Q: The nickel-type superoxide dismutase maturation protease from Streptomyces presents a site where greasy side chains, many on loops, lie among charged groups and exposed backbone. How can a nanobody cover the nonpolar parts without leaving polar groups stranded away from water?

The target sequence is MRERRVRPVYAVEVTGPSMVPTLYEGDRLFVRNVNGPADVREGDVVVLRHPLQQDLLIVKRAVERREGGWWVLADNPFGPIADSSVFGTVPDELVLARALVRFRPPRELQRSVAGVLSWAASCVRPLSADRSFSRRLRAR

The starting nanobody is QLQLVESGGGLVQAGGSLRLSCTASGSAYAMGWFRQGPGKEREFVAVIFSDGGYTYYVDSVKGRFTISRDNAKNTLYLQMNSLKSEDTAVYYCAATLRYLRPQQYWGKGTRVTVSS

Backbone model:
């Protein structure tokens, strides 16, 4: 039987611009708590405590494993985005959850069949590391 | 080497409109506008991505500024409406060539002055 190793999935609301265009403010991010460093893989979107303001939760992409933690980056290349380029490697104990799926609520109600189908096809996106990277790289 | 050339800056009356352009020497994944007011740090204004034309704006310009791009001409635009004195700045075009690449390319800037 499954034991304490299975953790519930829960939702958080995305705020701020650092993960645009992957995540916009208002997106729902479905996450599972990390139970150890093996739960996070390169390219995962993670929820973590800001290393310099640990009452602040932020969402970043874990792009490189470093000794004792992760080098995390914002997906948004512009703006005053605080990530590992500013605060360095994030220790494993500050990485709280990894994101599994994002749900994007409808922003403007669609008045056409094409608009409804487009929203329905894109409202839920897996955030698995390999799939996300592959799609972006192939688009270039 | 990606080259970016801005144009369209000038003097404009408060409440007026101005359209900035930025022509790139090639295609880019993300293009955006930054601005630097007198004695201030450079600040982000807006970004547009090649994927689906996604955009994002700093709060102070939402509803007044519109970013767009013409991929056939490799040209980025910023339509600035309802201009305020606080919008006075040198506006810089910026671009990145690929997703998750730190290399950023910058134009020389175009000056916008909003008078009362």
């Amino acid at each position: 039987m499954r034991e304490r190793r299975v953790r519930p999935v829960y939702a958080v609301e995305v705020t701020g611009p650092s993960m645009v265009p992957t995540l916009y403010e208002g997106d729902r991010l479905f996450v599972r708590n990390v139970n150890g460093p093996a739960d996070v893989r390169e390219g995962d979107v993670v929820v973590l405590r800001h290393p310099l303001q640990q009452d602040l939760l932020i969402v970043k992409r874990a792009v490189e494993r470093r000794e004792g933690g992760w080098w995390v980056l914002a997906d948004n290349p512009f703006g005053p985005i605080a990530d590992s380029s500013v605060f360095g490697t994030v220790p494993d104990e500050l990485v709280l959850a990894r994101a599994l799926v994002r749900f994007r609520p409808p922003r403007e109600l669609q008045r056409s069949v094409a608009g409804v189908l487009s929203w329905a096809a894109s409202c839920v996106r897996p955030l698995s590391a390999d799939r996300s990277f592959s799609r972006r790289l192939r688009a270039r | 080497q990606l080259q970016l050339v801005e144009s369209g800056g000038g003097l404009v009356q408060a409440g007026g409109s101005l359209r900035l352009s930025c022509t790139a020497s090639g295609s880019a994944y993300a293009m955006g506008w930054f601005r630097q007011g007198p004695g201030k740090e450079r600040e982000f204004v807006a970004v547009i991505f090649s994927d689906g034309g996604y955009t994002y704006y700093v709060d102070s310009v939402k509803g007044r500024f519109t970013i767009s791009r013409d991929n056939a001409k490799n040209t980025l635009y910023l339509q600035m409406n309802s201009l305020k004195s606080e919008d006075t700045a040198v506006y810089y075009c910026a671009a990145t060539l690929r997703y998750l690449r730190p290399q950023q390319y910058w134009g020389k800037g175009t000056r916008v002055t909003v008078s009362s």

A: We can compare substitutions step by step, each against the running best. Every structure and every effect on binding here is a computational judgement, not a measurement. Residues are numbered sequentially along each chain, not by an antibody scheme.

Q: Does binding survive valine in place of the binder's Ala95, with lysine in place of Gln104?

A: Yes, and it is predicted to improve, so this becomes the running best. Lys104 keeps glutamine's hydrogen bond to the backbone of target Pro77 and its contact with target Phe78, and also lies against Pro77, perhaps helped by its longer hydrocarbon stem. Position 95 only grazes Phe78 either way. The binder also shifts its pose, so neither substitution can take sole credit.

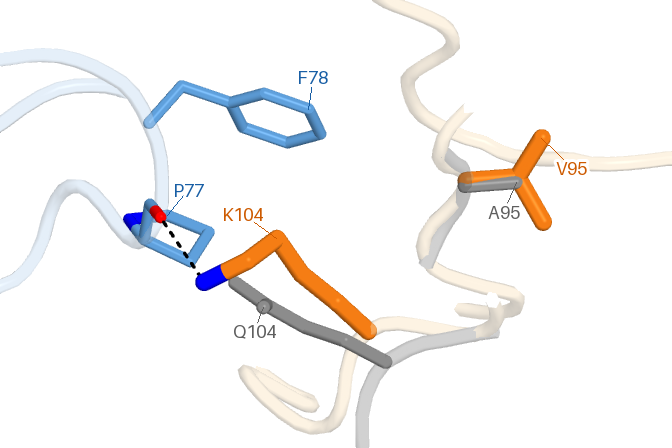
Valine in place of Ala95 and lysine in place of Gln104 are shown by target Pro77 and Phe78, with the old binder laid onto the new pose, old side chains gray, new ones orange and target residues blue. In every panel, a dashed line is a polar contact in that particular model; the text goes by what most predictions agree on, which may be fewer bonds.

Q: Claim: the variant with valine in place of Asp51 binds better than the running best. Agree or disagree?

A: Agree, it is predicted to bind better, and Val51 is carried forward. Asp51 hydrogen-bonds to target Tyr24, whereas valine has no lasting contact. The pose moves, and binder Tyr29 trades target Pro21 for Pro77 and a hydrogen bond to the Asp75 backbone. The gain may come from this reseating.

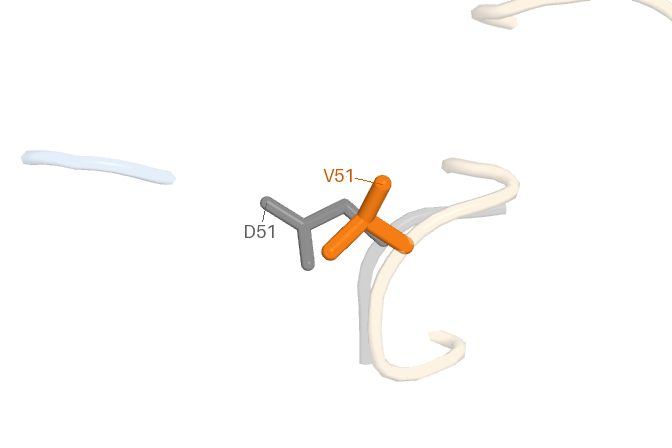
Valine in place of Asp51 is shown with the old binder laid onto the new pose and no target residue near enough to draw.

Q: Categorise tyrosine in place of Arg98 plus aspartate in place of Tyr99: affinity-enhancing, affinity-reducing or affinity-neutral.

A: Affinity-reducing, by prediction. Tyr99 hydrogen-bonds to target Arg61 and Asp75, while the shorter aspartate engages Ser134 and Leu137 instead. Position 98 also loses its bond to the backbone of target Arg140. Either loss could matter, and the pair is dropped.

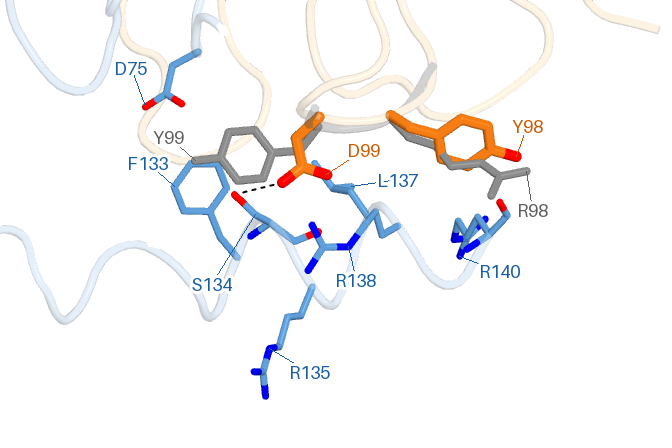
Tyrosine in place of Arg98 and aspartate in place of Tyr99 appear with target Asp75, Phe133, Ser134, Leu137 and Arg140.

Q: What follows for binding from valine in place of Ala30 and valine in place of Thr55?

A: Decline, and the predicted drop is large. In the running best, Ala30 touches target Phe78 and Thr55 makes a backbone hydrogen bond to target Tyr24. The variant cannot be placed reliably, so there are no new contacts to explain the result.

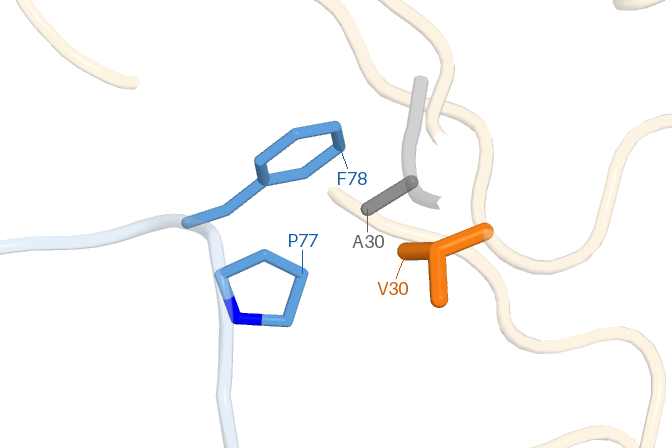
Valine in place of Ala30 is shown beside target Pro77 and Phe78.

Q: Is valine in place of Thr96, with proline in place of Leu100, an upgrade over the running best?

A: No, it's a steep predicted downgrade. Val96 adds target Phe78 to threonine's contact with Pro77. But Leu100 nestles among target Arg61, Val63, Leu73, Phe133 and Leu137, and proline holds none of them. The pose shifts and binder Tyr99 loses its hydrogen bonds, which suggests a disturbed binding loop.

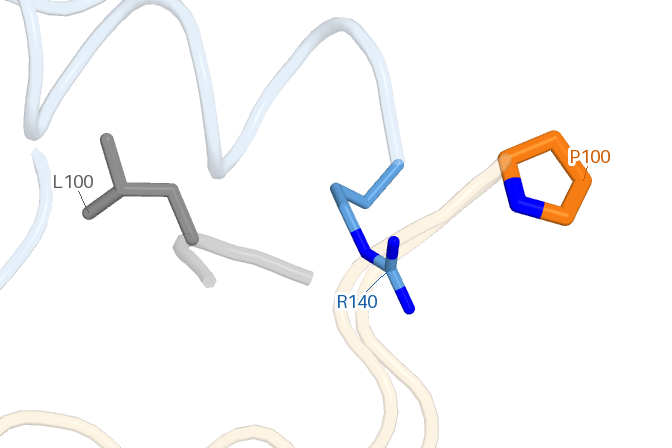
Proline in place of Leu100 appears with target Arg140, the old binder laid onto the new pose.

Q: Does binding survive serine in place of Tyr54 together with valine in place of Thr96?

A: Yes, and modelled binding improves, making this the running best. Serine keeps tyrosine's contact with target Pro21. Val96 again meets target Pro77 and Phe78, whose rings plausibly prefer a methyl to threonine's hydroxyl, though its share is not isolated. Binder Tyr99 exchanges its hydrogen bond to target Arg61 for one to the Leu73 backbone.

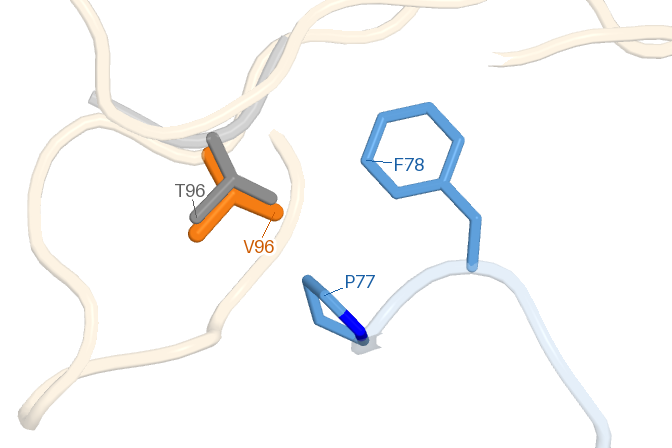
Valine in place of Thr96 is shown with target Pro77 and Phe78.

Q: Claim: valine in place of Ala30 plus phenylalanine in place of Pro102 beats the running best. Agree or disagree?

A: Disagree; it is predicted to bind far worse. Val30 reaches target Pro77 as well as Phe78, and Phe102 rests on target Leu73 and Ser85, where proline only brushes Pro77. Added contacts don't explain a loss. Both variants carrying Val30 fare badly, which hints at crowding, but each has a second substitution.

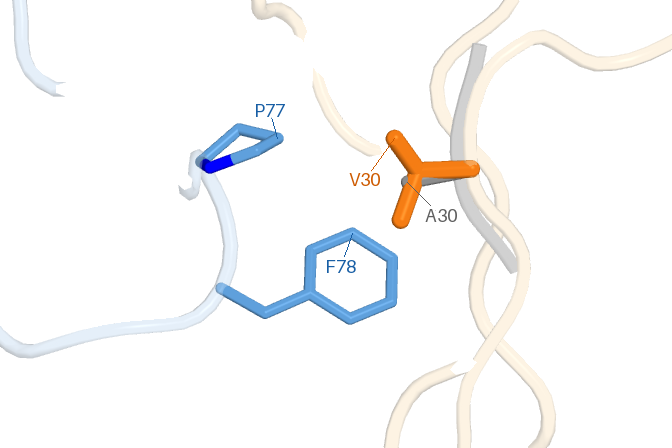
Valine in place of Ala30 appears next to target Pro77 and Phe78.

Q: How would you categorise proline in place of both Tyr99 and Leu100: affinity-enhancing, reducing or neutral?

A: Strongly affinity-reducing, as computed. Tyr99 fits among target Arg61, Val63, Leu73, Ala74, Asp75 and Leu137, while Leu100 meets target Val63 and Arg138. With prolines, only a faint touch from position 100 to target Leu73 remains. Proline lacks their reach and probably constrains the loop too.

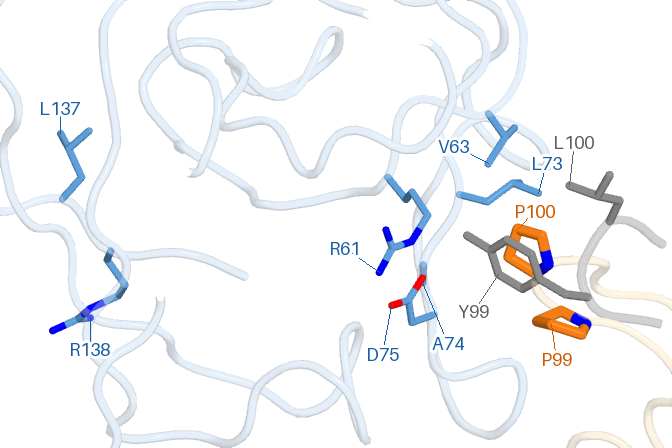
Prolines in place of Tyr99 and Leu100 are shown with target Arg61, Val63, Leu73, Ala74, Asp75, Leu137 and Arg138.

Q: Give a verdict on the binding consequence of isoleucine in place of Tyr29 and glutamate in place of Arg98.

A: Decline, predicted to be severe. Isoleucine keeps tyrosine's contact with target Leu137 but loses Pro77 and, having no hydroxyl, the hydrogen bond to the Asp75 backbone. Glu98 gives up a marginal contact with target Arg140 and reverses the charge. The two effects cannot be separated here.

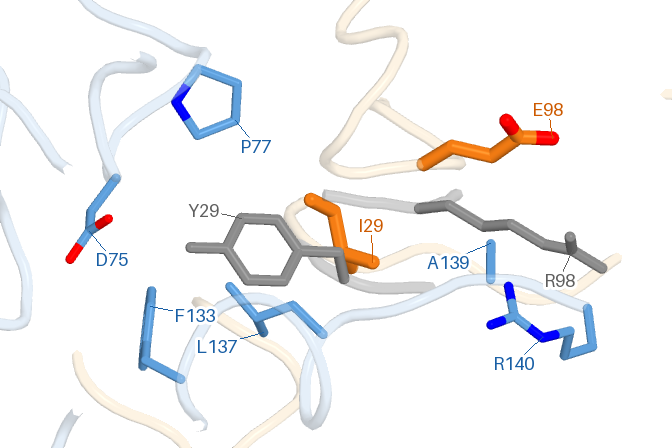
Isoleucine in place of Tyr29 and glutamate in place of Arg98 appear with target Asp75, Pro77, Leu137 and Arg140.

Q: Is proline in place of Tyr99, by itself, an upgrade?

A: No, it's a predicted downgrade. Proline touches target Phe133 and Leu137 but loses tyrosine's hydrogen bonds to Asp75 and the Leu73 backbone, along with most of its packing. This part of the target seems to suit a long aromatic side chain with a polar tip, which neither proline nor aspartate supplies.

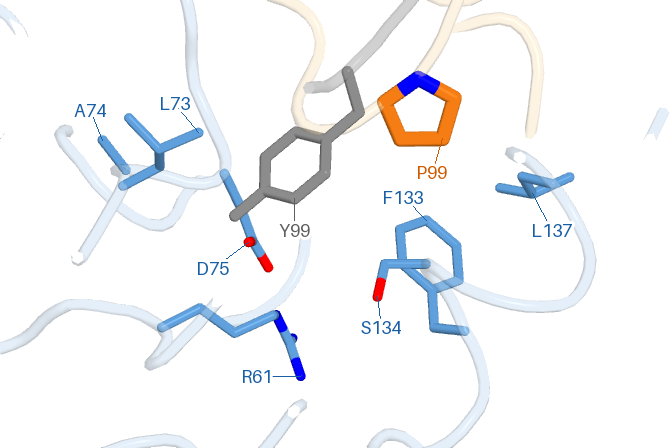
Proline in place of Tyr99 is shown with target Arg61, Leu73, Asp75, Phe133 and Leu137.

Q: Does binding come through intact with methionine in place of Thr55 and lysine in place of Tyr56?

A: No, it is expected to weaken sharply, and no trustworthy pose emerges. In the running best, Tyr56 covers target Pro17, Val20 and Tyr24, beside the backbone hydrogen bond from binder Thr55. A flexible, charged lysine may replace that ring poorly, although methionine could also be responsible.

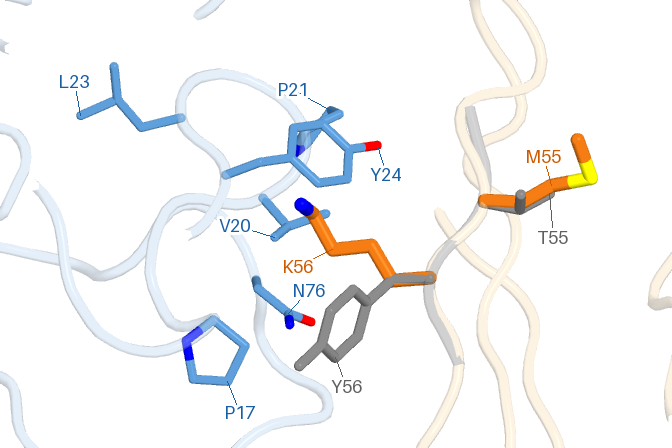
Methionine in place of Thr55 and lysine in place of Tyr56 are laid onto the earlier pose, near target Pro17, Val20, Pro21 and Tyr24.

Q: Claim: isoleucine in place of Pro102 makes a better binder. Agree or disagree?

A: Disagree; its computed binding is worse. A glancing contact with target Pro77 gives way to equally faint ones with Leu73 and Ser85, while binder Tyr29, Tyr99 and Leu100 each lose a partner. Proline may help shape the loop, which would also fit the result with phenylalanine here.

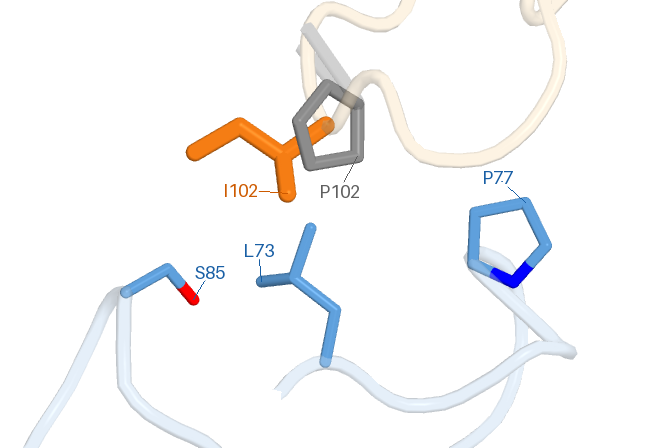
Isoleucine in place of Pro102 appears with target Leu73, Pro77 and Ser85.

Q: Is glycine in place of Arg98 affinity-enhancing, affinity-reducing or affinity-neutral?

A: Affinity-reducing, in the prediction. Arginine only skims target Arg140, yet with glycine, binder Tyr29 loses target Leu137 and binder Leu100 loses target Arg138. Arginine may support its neighbours indirectly, and the variants with tyrosine or glutamate here also fall behind.

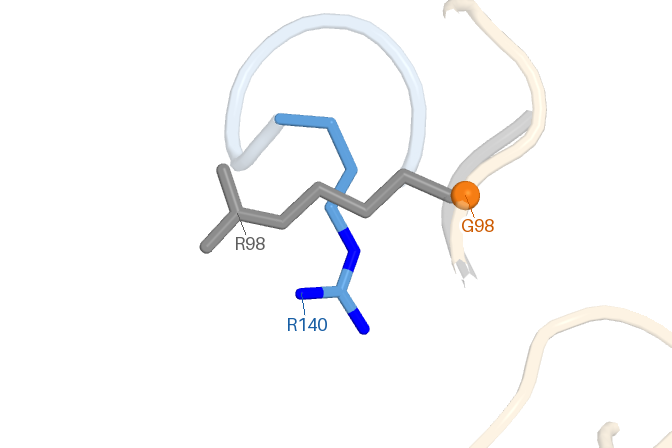
Glycine in place of Arg98 is shown near target Arg140.

Q: Describe the binding consequence of glutamate in place of Ala94.

A: Decline, as modelled. Both residues touch target Phe78, and binder Ala30 and Phe49 even gain contact with target Pro77, so contacts alone don't account for it. A likely cost is burying a charge beside a nonpolar ring.

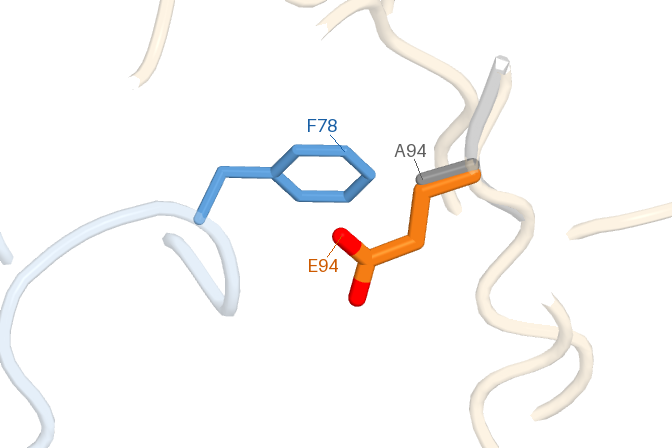
Glutamate in place of Ala94 appears beside target Phe78.

Q: Is proline in place of Leu100, alone, an upgrade over the running best?

A: No, it's a large predicted downgrade. Leucine's contacts with target Val63 and Arg138 vanish, and farther off, binder Ser54 and Tyr56 lose target Pro21 and Tyr24 respectively. This substitution could be enough to explain the poor showing of both earlier pairs containing it.

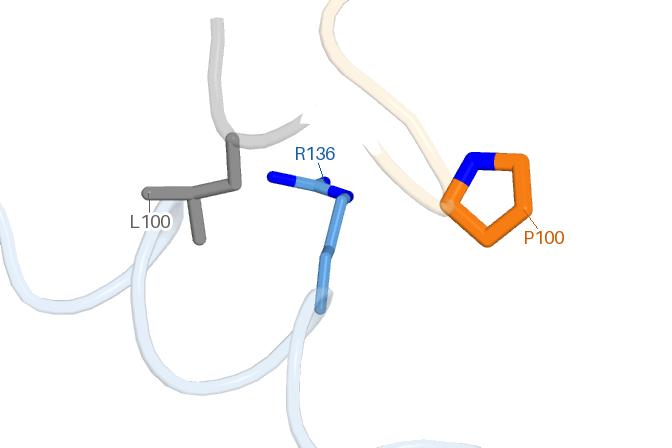
Proline in place of Leu100 is shown with target Arg136, the old binder laid onto the new pose.

Q: Which design is best overall?

A: It carries Val51, Ser54, Val95, Val96 and Lys104, has a confidently modelled interface, and is predicted to bind far better than the start.

Its sequence is QLQLVESGGGLVQAGGSLRLSCTASGSAYAMGWFRQGPGKEREFVAVIFSVGGSTYYVDSVKGRFTISRDNAKNTLYLQMNSLKSEDTAVYYCAVVLRYLRPQKYWGKGTRVTVSS

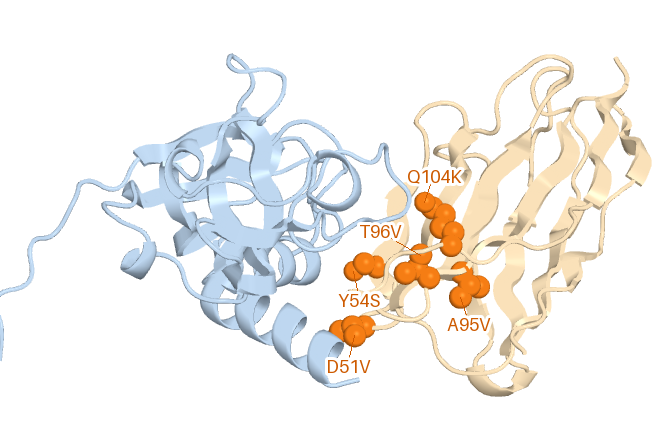
The whole final complex shows the target in pale blue and the binder in pale orange, with side chains that differ from the start as orange spheres.

Q: What does this target want from a binder?

A: The predictions favor a nonpolar pocket around target Phe78, built from binder Ala30, Phe34, Phe44, Val47, Ala94 and Val96, with Lys104 hydrogen-bonding to the target's Pro77 backbone. They favor tyrosines at binder positions 29 and 99, which combine packing with hydrogen bonds around target Asp75, and leucine at 100. The binder's aromatic Phe49 and Tyr56 cover the patch around target Val20, while a small serine suffices at 54 and valine is preferred to aspartate at 51.

They disfavor proline at binder positions 99 and 100, glutamate at 94, and possibly extra bulk at 30 or changes at 55 and 56. They also favor keeping the binder's Arg98 and Pro102, even though both scarcely meet the target.